# Substitutions in a minibinder against a Kribbella PemK/MazF toxin

The target, a PemK/MazF family toxin from a type II toxin-antitoxin system of Kribbella: MSGPTEEVPAMSLLGVPVRRPAIQTAYWMPHELYDETDDRDHPVLVVSVDEVTRMAQVVTRTSNVGAGGPRAVSHPPEPQLQLDKPGWWRVFKRHHVPWVHFADEDVDVLGKIDAKTWERVLQALTGTEGPL

The starting design, a 71-residue minibinder: QPIKISAEQAKKYLELIEKYGNDEKLKELRAYFERVFKAAEEAGEEAEIEDPQSFYYFSGKLKRLVRRKEQ

Here is the predicted structure of the unmutated complex.
């Protein structure tokens, strides 16, 4: 009935809270929640949200020069988002993250990235994998 | 995007929980994966997870528990 509600969490069948993630928004997330094979945690950027599956697609941020991979999108430090180092969004690899992980107590909302960087991310995602 | 799990896969989750002991605080995790294991046994090969968000929640909690205990 109502459109996406601002803060009301949905629930799983067992009553676990789930949170619809915000597009264009960065989160800090333990790596087990987006890529259990990674060896360290990274900020993630939500690039798409699927209402039917309750999944989101995210890309990770690296501060290691040269580790951004193909089409990496540079993003200068943005301290207001707790992104204190220059970084690159790794647009070549999307991770699929269930909404329940965005409600996890160890996940922090960092904030919405600036529109110019967001536009560059969208441009770079074109043709990498399927539709957003 | 159904999640399907075999009894053998569910048993691996239970073995991880057992590795960290019979702590009362692990009771919810253990109960959940015992339920998954039983459903998979009754299915014969693989059981479909009916509540993917809860599965992700409990598996995520377990994985971070393992990470913390190994630090």
């Amino acid at each position: 009935m109502s459109g996406p509600t601002e803060e009301v969490p949905a629930m799983s069948l067992l009553g676990v809270p789930v949170r619809r993630p915000a597009i264009q928004t960065a989160y800090w997330m333990p790596h087990e929640l987006y890529d259990e094979t990674d060896d360290r945690d990274h900020p993630v950027l939500v690039v798409s949200v699927d209402e039917v599956t309750r999944m989101a697609q995210v890309v990770t941020r690296t501060s290691n020069v040269g580790a951004g991979g193909p089409r990496a999108v540079s993003h200068p430090p943005e301290p207001q988002l707790q992104l204190d180092k220059p970084g690159w969004w790794r647009v070549f690899k999307r991770h699929h993250v269930p909404w329940v992980h965005f409600a996890d107590e160890d996940v922090d909302v960092l904030g919405k990235i600036d529109a110019k960087t967001w536009e560059r991310v969208l441009q770079a995602l074109t043709g990498t994998e399927g539709p957003l | 995007q159904p999640i399907k799990i075999s009894a053998e896969q569910a048993k691996k989750y239970l073995e991880l929980i057992e590795k960290y002991g019979n702590d009362e605080k692990l009771k919810e995790l253990r109960a959940y994966f015992e339920r998954v294991f039983k459903a998979a046994e009754e299915a014969g090969e693989e059981a479909e997870i009916e509540d993917p968000q809860s599965f992700y929640y409990f598996s995520g909690k377990l994985k971070r528990l393992v990470r913390r205990k190994e630090q």

The site on the target includes a largely hydrophobic loop (Ser12, Leu13, Leu14, Val16, Val18), a patch around Arg54, Met55 and Pro98 to His101, and an acidic region with Glu32, Glu36, Asp104 and Asp106. The binder meets it mainly through helix 3, with further contacts from the preceding loop and helix 2.

All structures and binding effects here are model predictions, so experiments might show something different. Each trial is made on the best design so far, called the template, and compared with it.

## D51L

Binder Asp51, in the loop before helix 3, rests against target Ser12 and Leu13 and hydrogen-bonds to the backbone of Leu13 and Leu14. Judge the D51L variant: does binding drop?

Yes, predicted binding drops sharply, and no reliable bound arrangement emerges. Leucine is similar in size to aspartate, but its side chain cannot accept hydrogen bonds, which probably leaves the target loop unanchored.

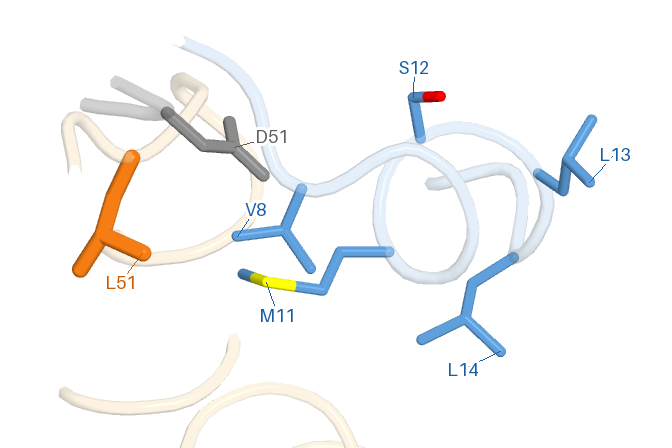
D51L beside target Ser12, Leu13 and Leu14, with the old side chain gray, the new one orange and target residues blue. The close-ups each come from a single predicted structure, whose polar contacts are dashed; the description keeps to bonds found in a majority of the models.

## E15R

Binder Glu15, on helix 1, has no lasting contact with the target. Say we reverse its charge with E15R: gain, loss, or no real change?

No real change is predicted, and the template stays. Arg15 also makes no lasting contact, which likely explains the indifference.

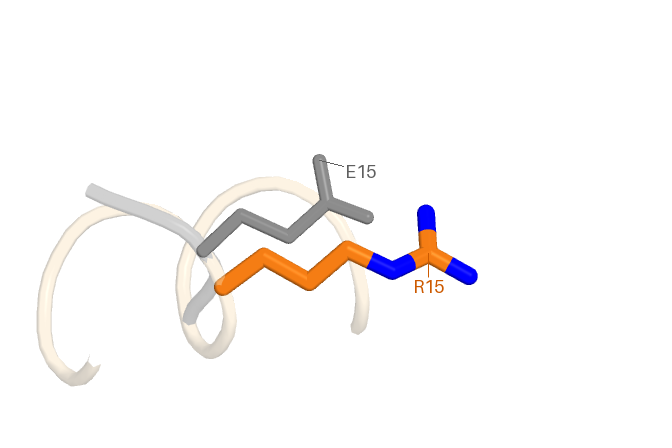
E15R, with no target residue near enough to be drawn.

## E50M + R67H

Binder Glu50, in the loop, grazes target Leu13. Binder Arg67, on helix 3, lies against target Glu32 and forms salt bridges with it and Asp41. Does binding rise after E50M + R67H?

Yes, it rises in the prediction, and this variant becomes the template. Met50 still only grazes Leu13, while His67 lies against Glu32 and hydrogen-bonds to it. These contacts do not readily explain the gain, and neither substitution can take the credit alone.

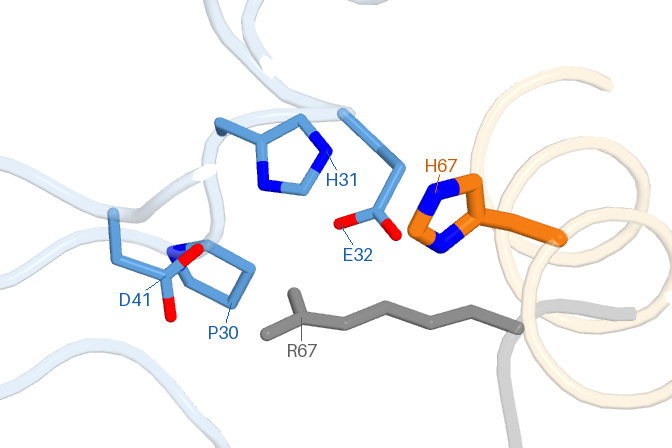
R67H beside target Pro30, His31, Glu32 and Asp41.

## E15R + G60H + H67R

In the binder, Glu15 remains off the interface, Gly60 on helix 3 brushes target His101, and His67 hydrogen-bonds to target Glu32. Judge E15R + G60H + H67R: does binding drop?

No, predicted binding climbs, and all three substitutions carry forward. His60 settles against target Leu33, Arg67 regains its salt bridge to Glu32, and Arg15 has no steady partner. Binder Tyr56 loses a backbone hydrogen bond to His101, and binder Arg64 stops leaning on Glu32 and Leu33. Filling the space beside a glycine plausibly helps, though this trial does not isolate it.

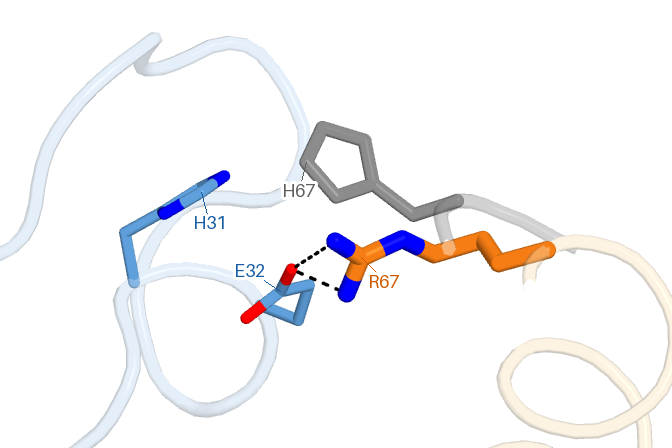
H67R beside target His31 and Glu32.

## Y32V + Y56F

Binder Tyr32, on helix 2, leans on target Leu14, while binder Tyr56, on helix 3, covers target Met55 and Pro98. Say we introduce Y32V + Y56F: gain, loss, or no real change?

A large predicted loss, with the binder no longer placed reliably. Valine may be too short to reach Leu14, and phenylalanine lacks the tyrosine hydroxyl. Either or both could be responsible.

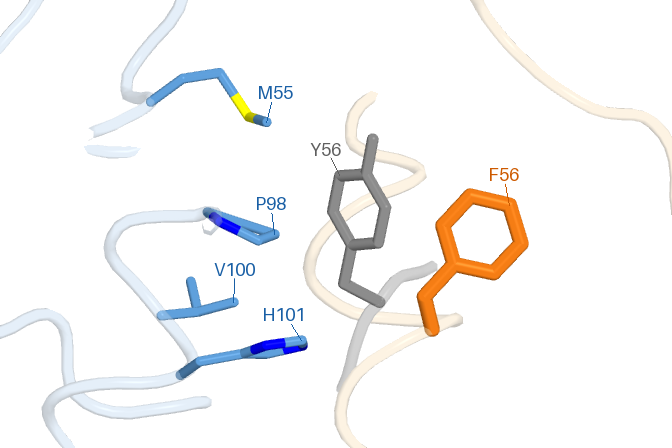
Y56F beside target Met55, Pro98, Val100 and His101.

## Y32I + Y57M + F58I

Binder Tyr32 contacts target Leu14. On helix 3, Tyr57 sits against target Val16 and Val100, and its neighbor Phe58 skims target Leu14 and Val16. Does binding rise after Y32I + Y57M + F58I?

No, computed binding falls steeply. Met57 keeps both valine contacts, but the binder shifts: Ile32 meets target Leu13, Ile58 skims Leu13 and Val16, and binder Ser54 loses its hydrogen bond to target Ser12. Removing three aromatic rings together probably reshapes the surface that seats the target loop.

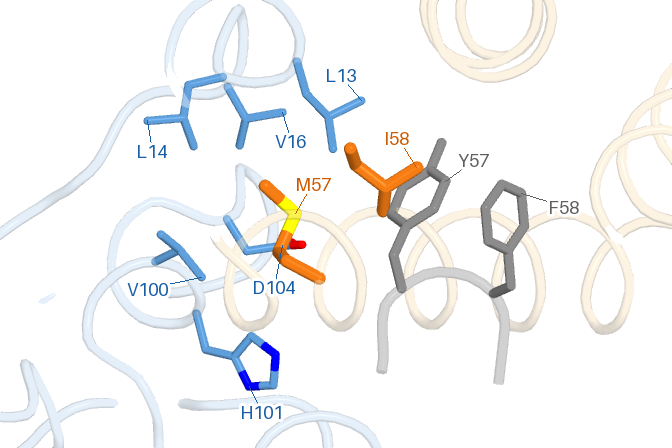
Y57M + F58I near target Leu13, Leu14, Val16 and Val100.

## D51L + S54N + R67K

Binder Asp51 holds the backbone of target Leu13 and Leu14. On helix 3, Ser54 hydrogen-bonds to target Ser12 and touches Leu14, and Arg67 pairs with target Glu32. Judge D51L + S54N + R67K: does binding drop?

Yes, it is predicted to drop greatly, leaving no trustworthy complex. D51L did as much alone, so little can be learned about the other two substitutions.

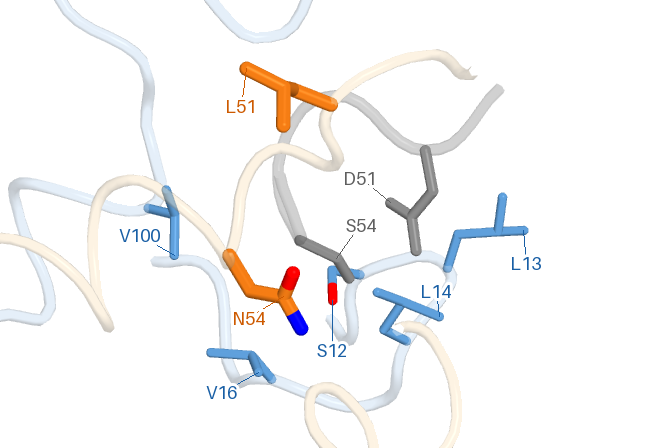
D51L + S54N near target Ser12, Leu13, Leu14 and Val16.

## D51S

Say we keep binder position 51 polar with D51S, replacing the aspartate that bonds to the backbone of target Leu13 and Leu14. Gain, loss, or no real change?

A large loss in predicted binding, and the binder's position becomes uncertain. Polarity alone seems insufficient: serine is shorter and uncharged, and probably cannot engage two backbone amides as a carboxylate can.

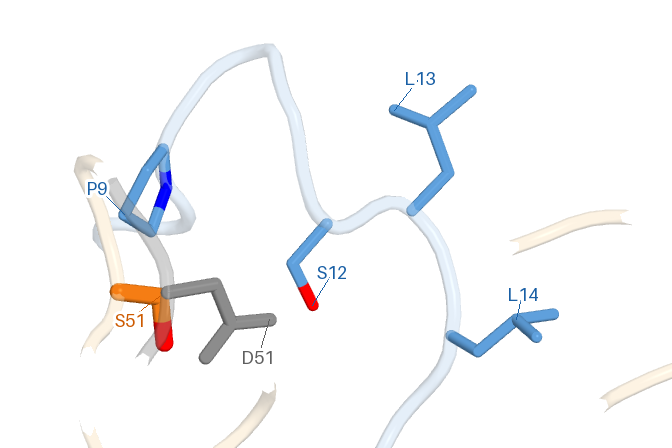
D51S beside target Pro9, Ser12, Leu13 and Leu14.

## Q53Y + S54E + F58V

Binder Gln53, on helix 3, touches target Val18 and Arg54 and hydrogen-bonds to the target backbone at Arg54, Trp99 and Val100. Binder Ser54 bonds to target Ser12, and binder Phe58 skims target Leu14 and Val16. Does binding rise after Q53Y + S54E + F58V?

No, modelled binding falls far, with no dependable arrangement to inspect. A bulky tyrosine is unlikely to reproduce glutamine's hydrogen bonds, although the other substitutions may also hurt.

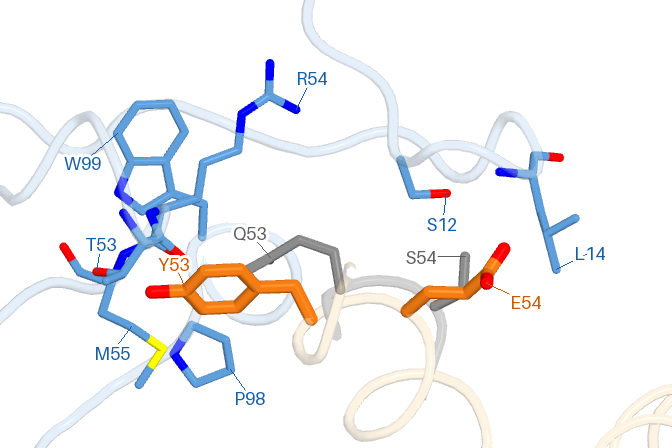
Q53Y + S54E laid onto the template's pose, near target Ser12, Leu14, Arg54 and Trp99.

## F33Y

Binder Phe33, on helix 2, makes no consistent contact with the target. Judge the F33Y variant: does binding drop?

No, predicted binding climbs, and F33Y joins the template. Tyr33 only brushes target Leu14, but other contacts rearrange. Binder Asp51 takes over the hydrogen bond to target Ser12 from binder Ser54 and gains contact with Leu14, while Ser54 now meets target Val16. Binder Lys63 loses its packing against target Glu36, and binder Arg64 its salt bridge to target Asp104. The added hydroxyl may act indirectly, seating the target loop more snugly.

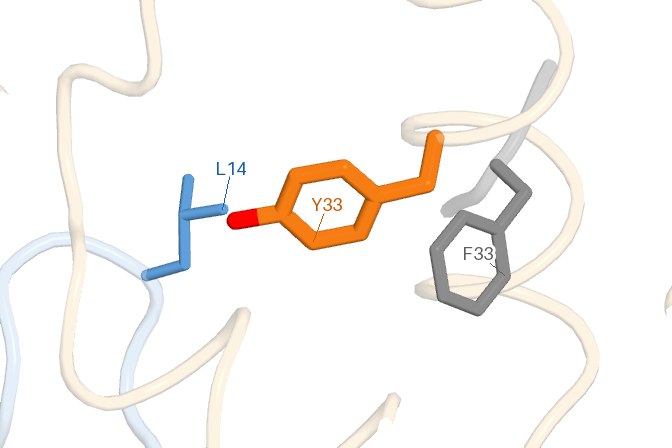
F33Y beside target Leu14.

## Y56W

Binder Tyr56 lies over target Met55 and Pro98. Say we enlarge the ring with Y56W: gain, loss, or no real change?

A large loss is predicted. Trp56 keeps both partners, but binder Arg67 loses its salt bridge to target Glu32, and binder Ser54 trades target Val16 for Ser12. The bigger ring may nudge helix 3 out of its favored position.

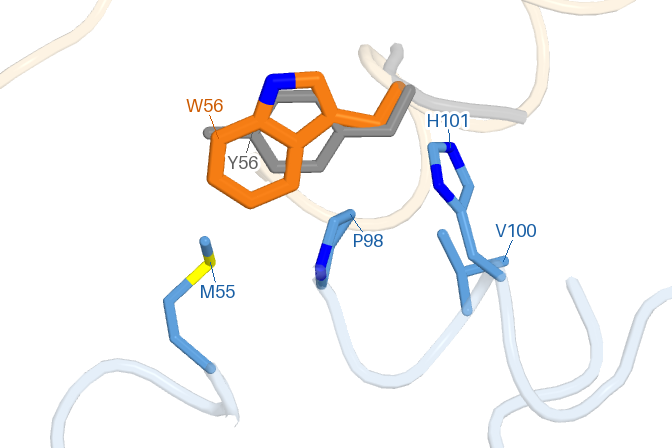
Y56W beside target Met55, Pro98, Val100 and His101.

## K63E

Binder Lys63, on helix 3, forms a salt bridge with target Glu36. Does binding rise after K63E?

No, predicted binding falls sharply. Glu63 puts a negative charge close to Glu36, so attraction likely turns into repulsion in an already acidic region.

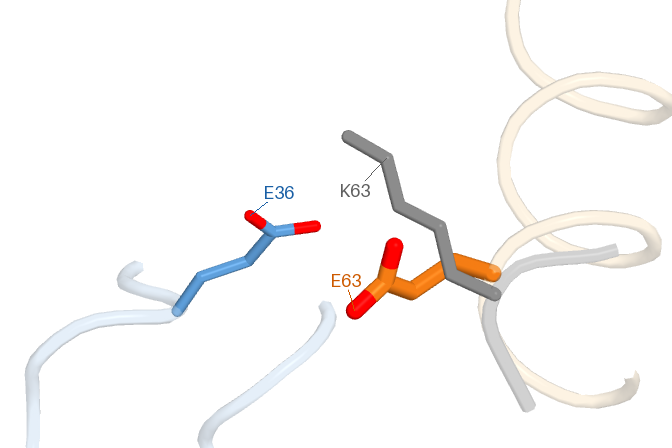
K63E beside target Glu36.

## M50F + D51M + R64N

Binder Met50 grazes target Leu13, binder Asp51 hydrogen-bonds along target Ser12 to Leu14, and Arg64 on helix 3 pairs with target Asp106. Judge M50F + D51M + R64N: does binding drop?

Yes, computed binding drops heavily, and no convincing complex forms. Losing Asp51 is the likeliest cause given the earlier single substitutions, and removing a positive charge may add to it.

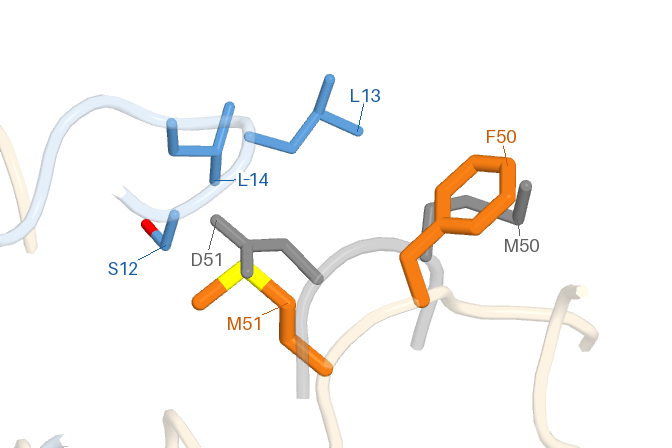
M50F + D51M laid onto the template's pose, near target Ser12, Leu13 and Leu14.

## M50E + Q53N + H60A

In the binder, Met50 grazes target Leu13, Gln53 bonds to the target backbone at Arg54, Trp99 and Val100, and His60 rests on target Leu33. Say we introduce M50E + Q53N + H60A: gain, loss, or no real change?

A large predicted loss, without a reliable placement of the binder. Asparagine keeps the amide but is one carbon shorter and may not reach its partners. The other two substitutions could equally contribute.

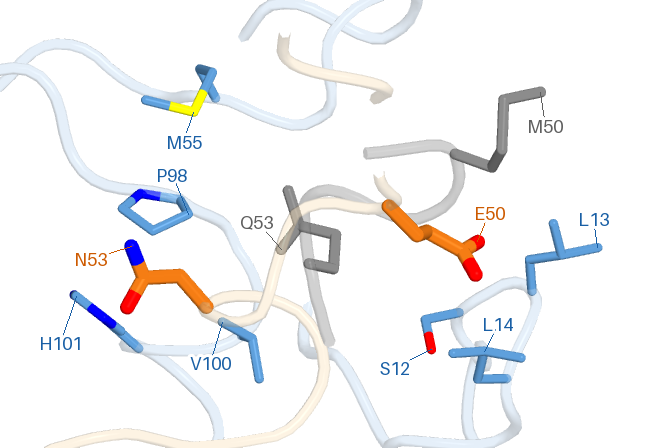
M50E + Q53N laid onto the template's pose, near target Leu13, Met55, Pro98 and Val100.

## Y32F + M50E + H60A

Binder Tyr32 leans on target Leu14, with Met50 grazing target Leu13 and His60 against target Leu33. Does binding rise after Y32F + M50E + H60A?

No, it falls steeply in the prediction. Phe32 and Glu50 keep the old contacts, but Ala60 only brushes target Leu33 and His101. Binder Asp51 and Ser54 lose their packing on target Leu14 and Val16, respectively, and Ser54 bonds again to target Ser12. Target Asp104 switches its salt bridge from binder Lys61 to Arg64. M50E + H60A now appears in two large losses, which casts suspicion on the pair without clearing Y32F or Q53N.

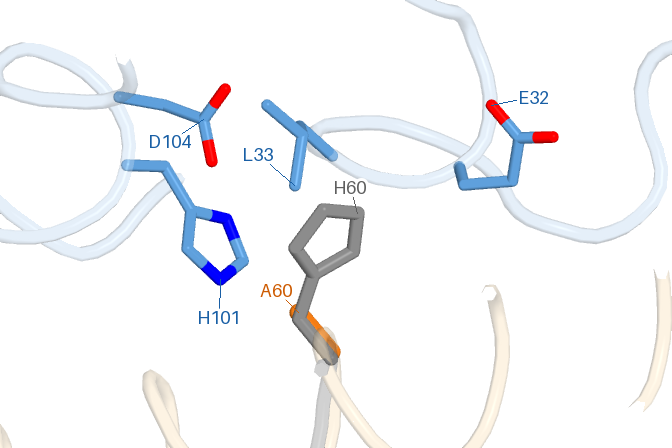
H60A near target Glu32, Leu33, His101 and Asp104.

## Q1Y + Y56M

Gln1, at the binder's tip, lightly touches target Val52, and binder Tyr56 covers target Met55 and Pro98. Judge Q1Y + Y56M: does binding drop?

Yes, predicted binding drops, though less than in the other losses. Tyr1 brushes target Thr53, and Met56 keeps only Pro98. Binder Leu29 and Tyr33 gain contact with target Val16 and Leu14, respectively. Uncovering Met55 plausibly outweighs those gains, but Q1Y is not tested separately.

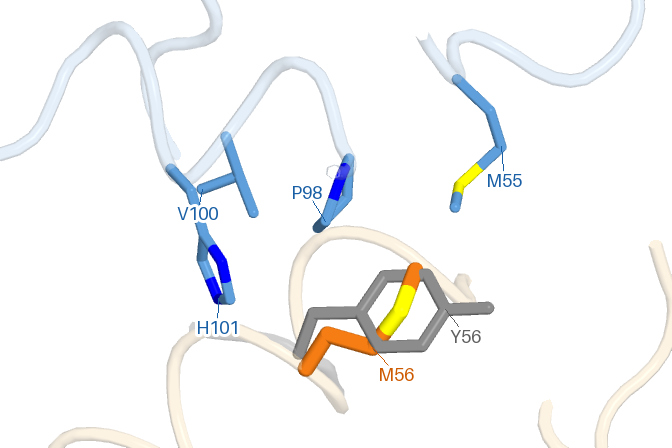
Y56M beside target Met55, Pro98, Val100 and His101.

## D51F + S54R + Y56H

In the binder, Asp51 holds target Ser12 to Leu14, Ser54 fits against target Leu14 and Val16, and Tyr56 covers target Met55 and Pro98. Say we introduce D51F + S54R + Y56H: gain, loss, or no real change?

A large loss in modelled binding, with no credible bound position. Removing Asp51 is probably enough, and a long arginine may also crowd the space that serine occupies.

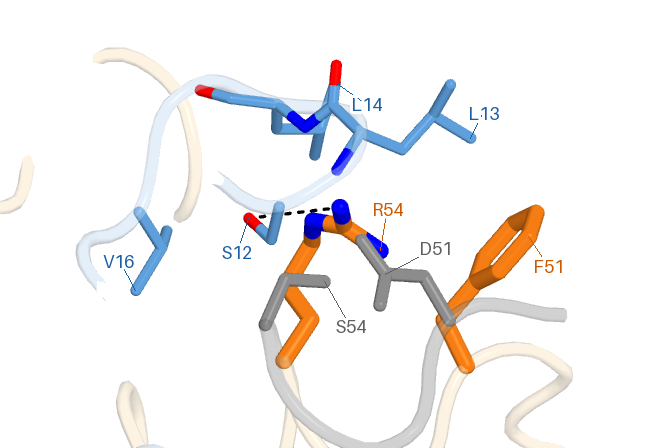
D51F + S54R near target Ser12, Leu13, Leu14 and Val16.

## L29E + Y56F

Binder Leu29, on helix 2, skims target Leu14 and Val16, while binder Tyr56 rests on target Met55 and Pro98. Does binding rise after L29E + Y56F?

No, predicted binding falls greatly, and the complex is too uncertain to read. A charge in these hydrophobic surroundings is probably costly. However, both variants containing Y56F fare badly, so the hydroxyl may matter in a way the contacts do not reveal.

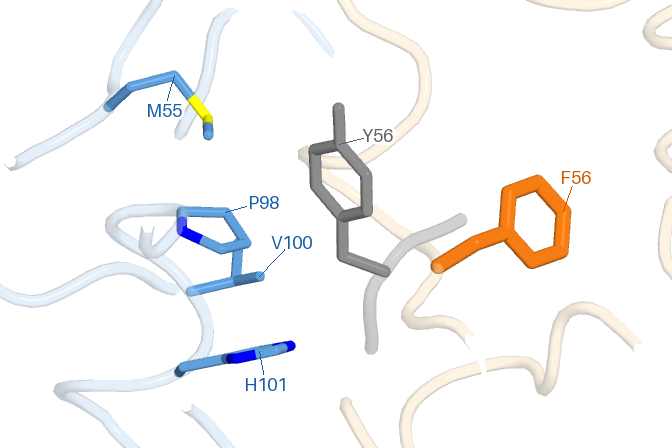
Y56F near target Met55, Pro98, Val100 and His101.

## The resulting design and what the target favors

The best design is the template established by F33Y: QPIKISAEQAKKYLRLIEKYGNDEKLKELRAYYERVFKAAEEAGEEAEIMDPQSFYYFSHKLKRLVRRKEQ

It differs from the start by E15R + F33Y + E50M + G60H. Its predicted binding is far better, and its interface is modelled with confidence.

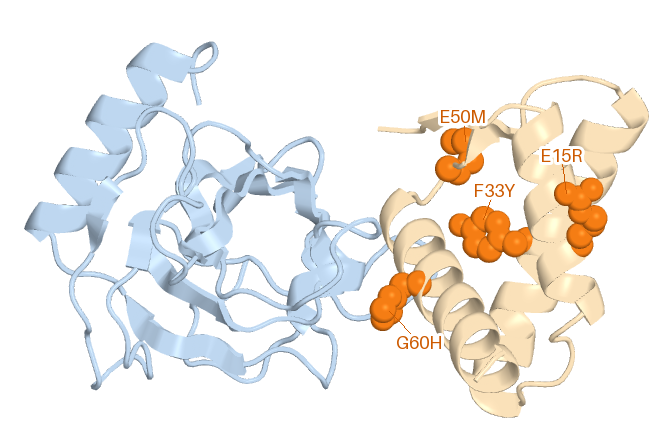
The final complex, with the target pale blue, the binder pale orange and side chains that differ from the start as orange spheres.

The predictions most clearly favor aspartate at binder position 51, hydrogen-bonded to the backbone of target Leu13 and Leu14. Neither leucine nor serine stands in for it. Binder Gln53 appears to be a second backbone anchor, although it is never changed alone.

Around these anchors, the predictions favor close hydrophobic and aromatic contact: binder Tyr32 and Tyr33 by target Leu14, a small Ser54 against the same loop, Tyr57 on target Val16 and Val100, Tyr56 on target Met55 and Pro98, and His60 on target Leu33. Of these, only Tyr33 and Tyr56 are supported by single substitutions. Binder Met50 and Arg15 accompany gains without a demonstrated role.

Facing the acidic region, the predictions favor positive charge, with binder Lys61, Lys63, Arg64 and Arg67 pairing with target Asp104, Glu36, Asp106 and Glu32, respectively. They argue against replacing the binder's Asp51, placing an acid at position 63 or enlarging Tyr56 to tryptophan, and more tentatively against removing aromatic rings or adding charge beside the target's hydrophobic loop side chains.